# A nanobody at the aromatic pocket of a fungal peptidylprolyl isomerase

A lone tryptophan, set in a helix among aromatic and aliphatic neighbours, marks this site on a peptidylprolyl isomerase from leotiomyceta. Variants of a nanobody were compared against it, each with the best design so far, called the baseline. Nothing was measured in the laboratory: all structures and effects on binding were computed predictions.

Target sequence: MATQLNKKLNQAGNGTDFPKAGDTITMAYTGWLHEPSKADADFKGNQFDSSVGRGDFQTRIGVGQVIQGWDQLVPQMSLGEKATLTIPGNLAYGDRGYPGLIPKNATLIFDVHLKAINNKKA

Starting nanobody: QLQLVESGGGLVQAGGSLRLSCTASGSTSFMGWFRQGPGKEREFVAVIFILGGNTYYVDSVKGRFTISRDNAKNTLYLQMNSLKSEDTAVYYCAAGNILEVGAWYWGKGTRVTVSS

A model of the two together, with the target as the first chain:
Amino acid sequence: MATQLNKKLNQAGNGTDFPKAGDTITMAYTGWLHEPSKADADFKGNQFDSSVGRGDFQTRIGVGQVIQGWDQLVPQMSLGEKATLTIPGNLAYGDRGYPGLIPKNATLIFDVHLKAINNKKA
Amino acid sequence: QLQLVESGGGLVQAGGSLRLSCTASGSTSFMGWFRQGPGKEREFVAVIFILGGNTYYVDSVKGRFTISRDNAKNTLYLQMNSLKSEDTAVYYCAAGNILEVGAWYWGKGTRVTVSS
């Protein structure tokens, strides 16, 4: 059974402001490799990256500037939302991975907090 | 977007030292230094991955250059010791986030001239 693209709500956002394609978003995130044996930890395996303590991540959303799983799920988040994203490998780094850091076809888990859409802050 | 501002370049005698600095305006997964000598293509010098602190260097600078980062100041450093005339180049700060496809962010560069 393949892992499916999924967003689990952890804390509701404002329910009214959602990113549109081309918007600049500001996100706090932590990313882990998916580990099937860690269901009680939201499948969070080895951590591969985090913005925490280093400044928030700013990027354009919905335009192919980031991995496909983010482009599909982040527009479903409202301003201020905290969520856990599950992103299968084909919507992340695919069969190439990211050498030295992300294995081929790896499913990824992200905790994310949408802090701003353009100049509008949570 | 992400802005990178370098400093610390200058004229130095062979065997001398310089420290380059680069301040980033936002989150990065890795930061590094590239350089471009006269008539040459831009070449990799060193990189640091922010999480874990792993570093990688081009062979020609190993043992002489040290890349480091001050997380509190969001500032990247390159300590260059035992400089040689072949180290003469414009040095570029570079940064990226592994989530972004094909995007590198570059500073304007800082000139290092090593005289014999």

Numbering is sequential along each chain and follows no antibody scheme. All substitutions were in the nanobody, whose recognition loops are called CDR1, CDR2 and CDR3.

## Trial 1. Val101Ser

Val101 in CDR3, replaced here by serine, lay against target Gln65 and Val66 and shared a backbone hydrogen bond with Gln65. The variant underperformed in silico. It could not be placed reliably on the target, perhaps because valine's branched, nonpolar side chain had steadied the loop.

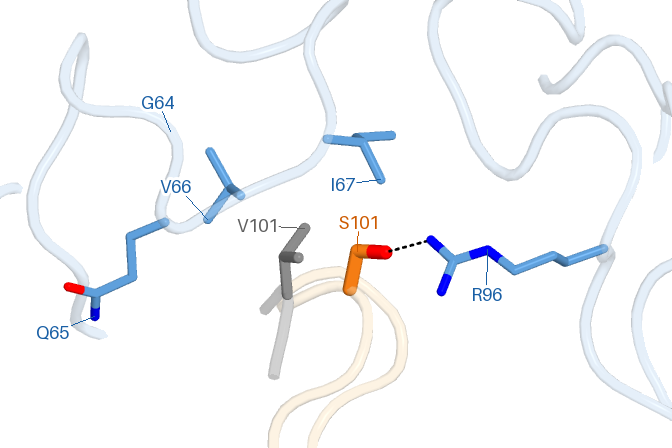
Val101Ser near target Gln65, Val66 and Ile67, with the old side chain gray, the new one orange and target residues blue. Throughout, dashed lines are the polar contacts of just the one model drawn; only those that persist from model to model count as bonds in the text.

## Trial 2. Ser29Arg

Arginine replaced CDR1 Ser29, which hydrogen-bonded to target Asp49. The result was a predicted loss, and no dependable pose emerged. Although arginine complements aspartate in charge, it may have been too long for a space that suited serine.

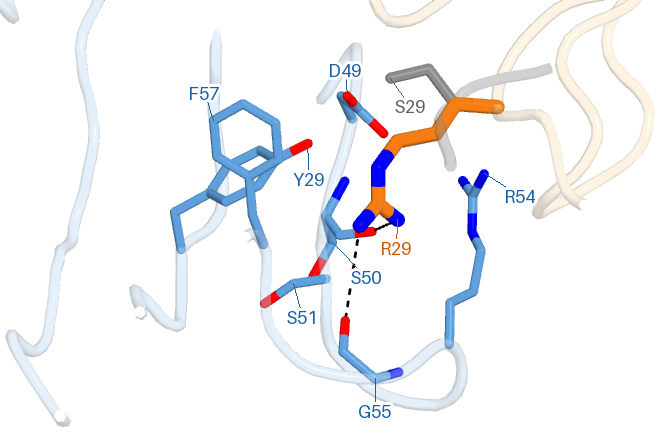
Ser29Arg with target Tyr29, Asp49, Arg54 and Phe57.

## Trial 3. Ala103Phe

Ala103 in CDR3, which had no lasting contact with the target, became phenylalanine. This substitution was predicted to be beneficial and entered the baseline. The ring rested against target Gln65, probably covering surface that a methyl group could not reach.

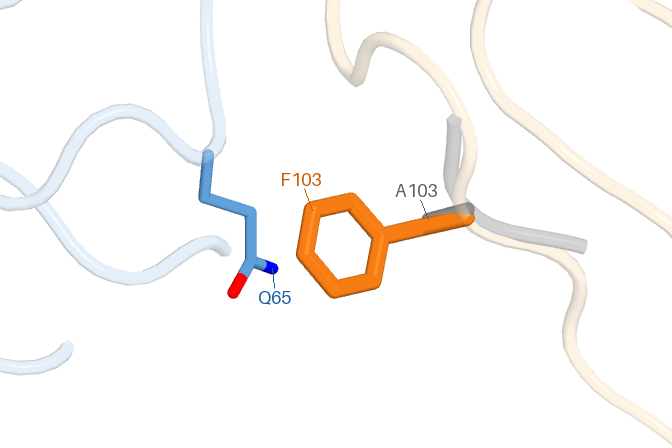
Ala103Phe beside target Gln65.

## Trial 4. Trp104Arg

The neighbouring Trp104, also without a consistent target partner, was changed to arginine. The variant underperformed the new baseline in silico. Arginine lay against target Gln65 and hydrogen-bonded to it, while binder Phe103 lost its contact there. The new polar bond may have been a poor trade for the aromatic packing.

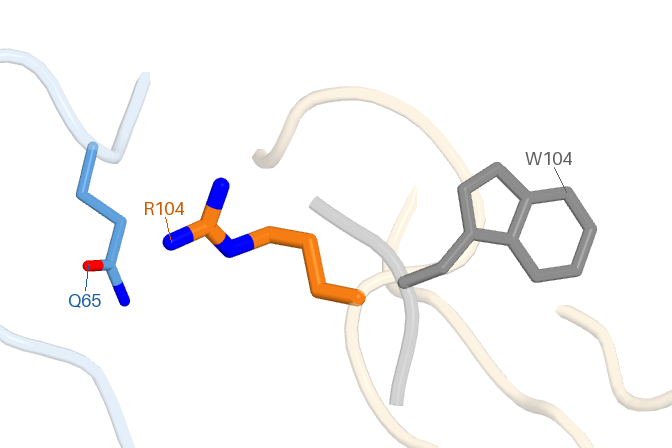
Trp104Arg beside target Gln65.

## Trial 5. Leu51Phe

Phenylalanine took the place of CDR2 Leu51, which in this baseline touched target Phe48. The substitution was predicted to be neutral, so leucine stayed. The ring reached target Gln47 and Asp49 as well as Phe48, but wider coverage of this partly polar patch apparently added little.

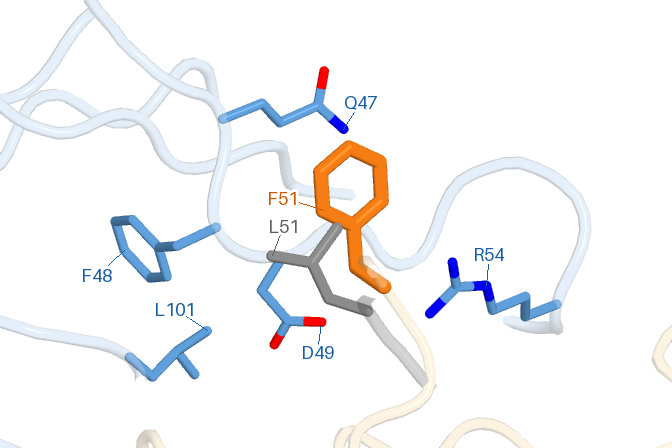
Leu51Phe with target Gln47, Phe48 and Asp49.

## Trial 6. Phe30Val

Phe30 in CDR1, which only grazed target Tyr98, was reduced to valine. A predicted gain followed, and Val30 joined Phe103 in the baseline. Valine was just as marginal a partner for Tyr98, but binder Phe49 now met target Gly100, and binder Tyr56 met Pro99 and Gly100. Removing bulk may have let these rings settle against the target loop.

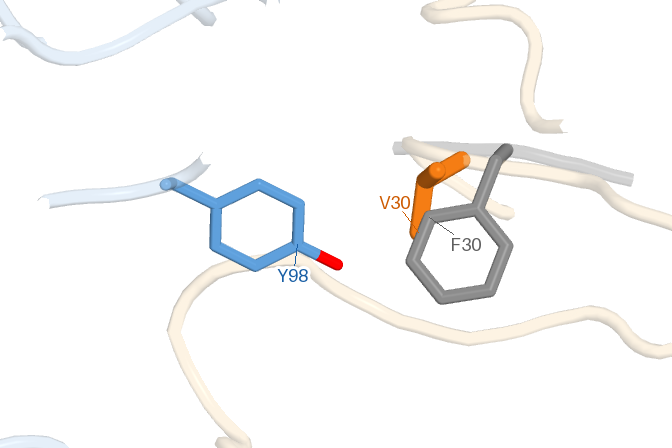
Phe30Val near target Tyr98.

## Trial 7. Leu99Ser

Serine was substituted for CDR3 Leu99, which sat among target Tyr29, Phe57, Ile67, Trp70 and Phe110, its backbone hydrogen-bonded to that of Ile67. The predicted loss was large, and the complex had no trustworthy arrangement. A small hydroxyl side chain would presumably leave this hydrophobic pocket mostly empty.

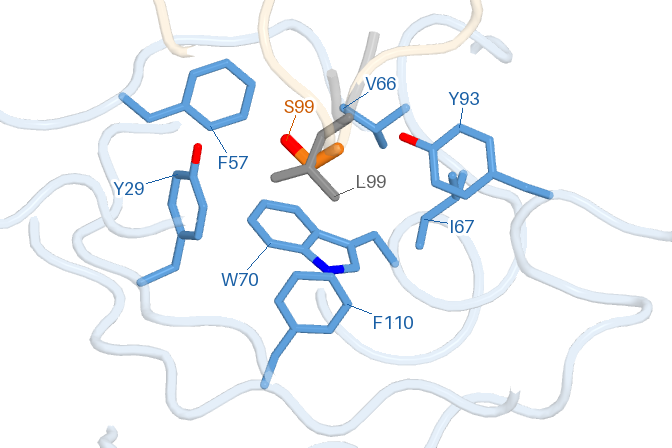
Leu99Ser among target Tyr29, Phe57, Ile67, Trp70 and Phe110.

## Trial 8. Phe49Ile

At the start of CDR2, Phe49 lay against target Tyr98, Gly100 and Leu101 before its change to isoleucine. The variant underperformed by a wide margin in silico. Isoleucine merely brushed Leu101, and binder Leu51 lost contact with target Asp49. Hydrophobicity alone seemed insufficient without the ring's reach and flat face.

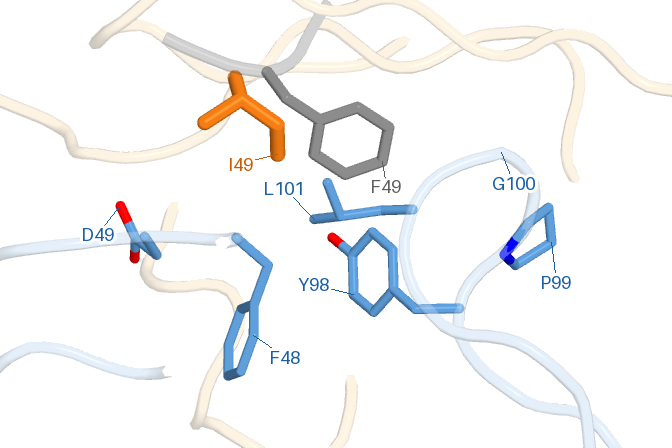
Phe49Ile with target Asp49, Tyr98, Gly100 and Leu101.

## Trial 9. Ile98Pro

Proline replaced CDR3 Ile98, which nestled among target Phe48, Asp49, Tyr98 and Leu101 and hydrogen-bonded through its backbone to target Tyr93. This was predicted to be strongly deleterious. No reliable pose was obtained; proline probably could not reproduce isoleucine's packing and may also have distorted the loop.

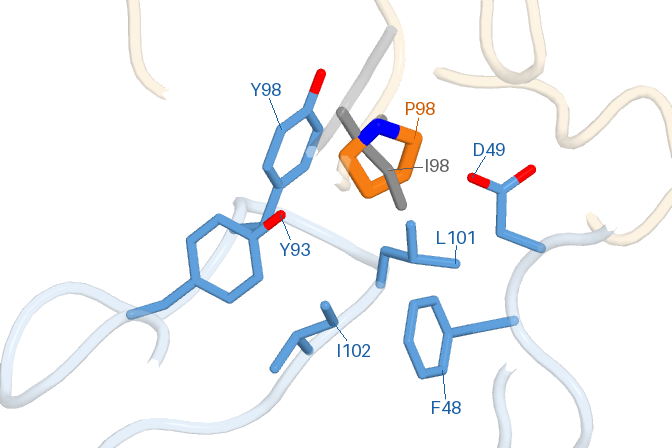
Ile98Pro among target Phe48, Asp49, Tyr93, Tyr98 and Leu101.

## Trial 10. Tyr56Gln

Tyr56, at the far end of CDR2, covered target Pro99 and Gly100 and was exchanged for glutamine. A large predicted loss resulted. Glutamine made only glancing contact with either residue. Proline and glycine offer a surface on which a ring can lie closely, and a flexible amide was probably a poor stand-in for tyrosine.

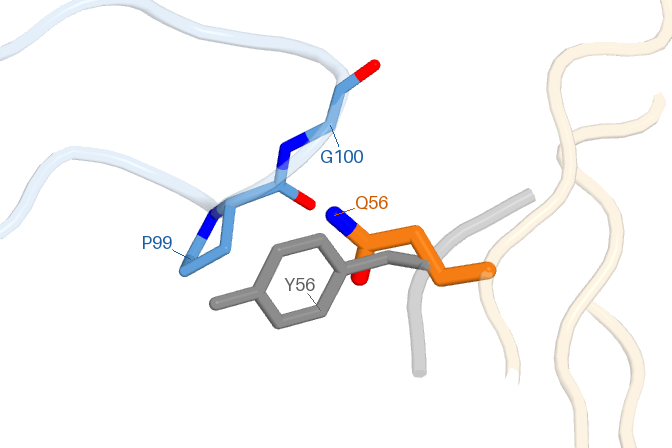
Tyr56Gln beside target Pro99 and Gly100.

## Trial 11. Tyr56Pro

The same tyrosine, still over target Pro99 and Gly100 in the baseline, was next changed to proline. In silico, the variant underperformed severely. Proline kept no persistent contact with the target, probably because it was too short, and it may also have strained the local backbone.

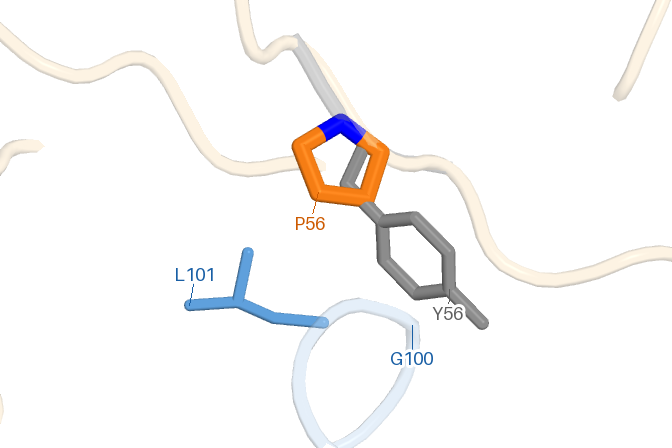
Tyr56Pro near target Gly100 and Leu101, with the old binder superimposed on the new pose.

## Trial 12. Ser27Glu

Glutamate replaced CDR1 Ser27, which by now hydrogen-bonded to both the backbone and side chain of target Arg54. The substitution was predicted to be highly deleterious. Glutamate touched Arg54 but formed neither bond, suggesting that serine's geometry mattered more than an opposite charge.

Other contacts shifted too. Binder Phe49, Glu100 and Val101 lost their packing against target Gly100, Gln65 and Tyr93, respectively, while Val101 regained its backbone bond with Gln65.

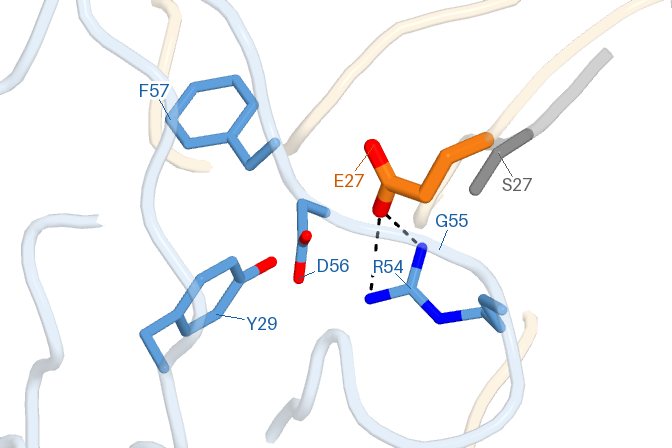
Ser27Glu with target Arg54, Gly55, Asp56 and Phe57.

## Trial 13. Ile98Gln

Ile98, with its backbone bond to target Tyr93 and its side chain among Phe48, Asp49, Tyr98 and Leu101, was this time changed to glutamine. The predicted loss was again large. As with proline, the pose was uncertain, and the two results together suggested a need for a well-fitted nonpolar side chain.

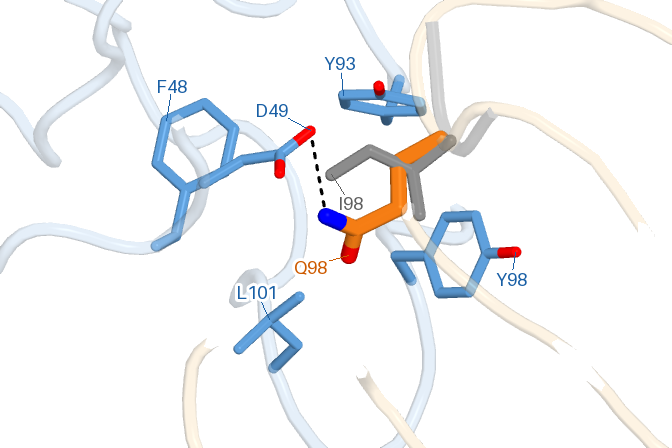
Ile98Gln among target Phe48, Asp49, Tyr93, Tyr98 and Leu101.

## Trial 14. Glu100Leu

Leucine was substituted for CDR3 Glu100, which lay against target Phe57 and Gln65 and hydrogen-bonded to Thr59 and Gln65. The variant greatly underperformed in silico. Leucine retained only the Phe57 contact, while binder Val101 traded target Tyr93 for Gln65 and Val66, including a backbone bond with Gln65. The likeliest cost was the loss of glutamate's hydrogen bonds at the pocket's polar rim.

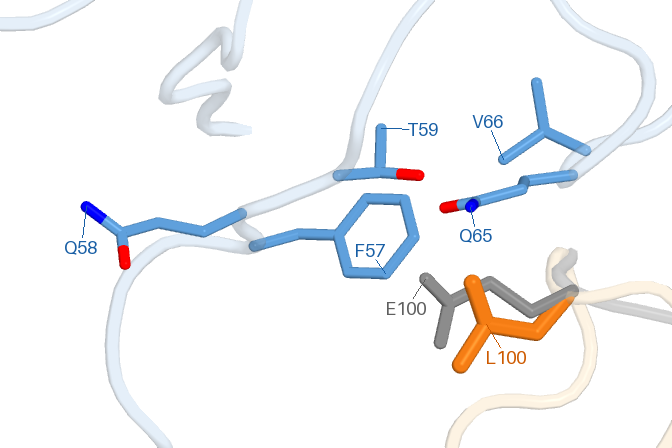
Glu100Leu with target Phe57, Thr59, Gln65 and Val66.

## Trial 15. Tyr56Phe

Changing Tyr56 to phenylalanine removed only the hydroxyl from the ring that covered target Pro99 and Gly100. It brought a large predicted loss. Phenylalanine kept the Gly100 contact but lost Pro99, so a ring alone was not enough. The hydroxyl may have helped position it, although no hydrogen bond to the target explained the size of the effect.

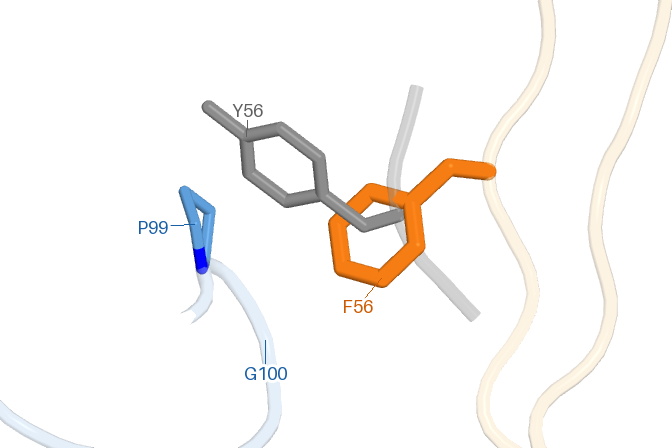
Tyr56Phe beside target Pro99 and Gly100.

## Trial 16. Gly52Thr

Gly52 in CDR2, which had no regular target contact, became threonine. The variant outperformed the baseline in silico and was kept. Threonine leaned on target Phe48, plausibly filling space that glycine had left open while making the loop less flexible.

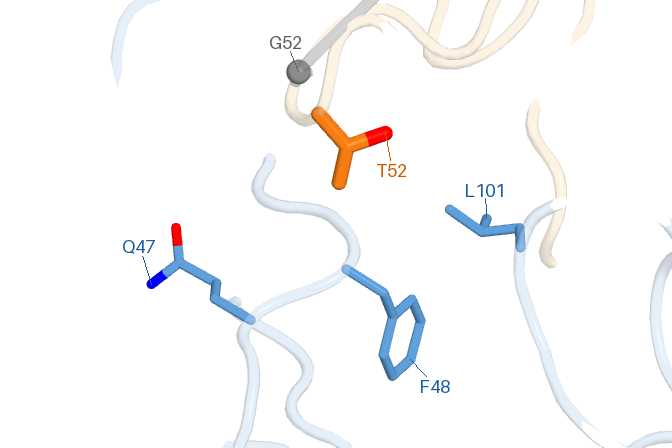
Gly52Thr with target Gln47, Phe48 and Leu101.

## The resulting design

The best design carried Phe30Val, Gly52Thr and Ala103Phe. It far outperformed the starting nanobody in silico, and its interface was predicted with confidence. Binder Phe103 no longer made steady contact with target Gln65, leaving its lasting role uncertain.

Final nanobody: QLQLVESGGGLVQAGGSLRLSCTASGSTSVMGWFRQGPGKEREFVAVIFILTGNTYYVDSVKGRFTISRDNAKNTLYLQMNSLKSEDTAVYYCAAGNILEVGFWYWGKGTRVTVSS

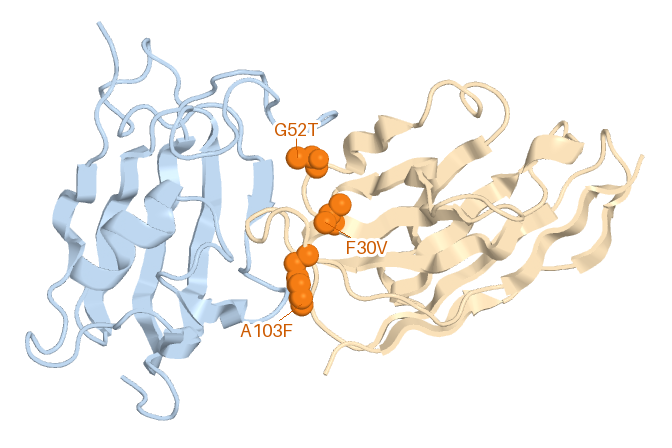
The whole final complex, with the target pale blue, the binder pale orange and the side chains that differ from the start as orange spheres.

## What this target asks of a binder

The predictions favored a hydrophobic CDR3 anchor, with binder Leu99 in the pocket at target Trp70 and binder Ile98 among target Phe48, Tyr98 and Leu101. Around it they favored hydrogen-bonding side chains of suitable length: binder Glu100 for target Thr59 and Gln65, and the short Ser27 and Ser29 for target Arg54 and Asp49. Binder Asn97 also bonded to target Tyr29 but was never varied.

The target loop from Tyr98 to Leu101 was best matched by binder Phe49 and, specifically, tyrosine at position 56. Elsewhere in the binder, the preferred residues were valine at 30 and 101, threonine at 52, phenylalanine at 103 and tryptophan at 104, while position 51 accepted leucine or phenylalanine.

The predictions disfavored polar residues or proline in the anchor, trimming either CDR2 aromatic side chain, replacing Glu100 with a nonpolar residue, and exchanging the CDR1 serines for long charged residues, even with an opposite charge nearby.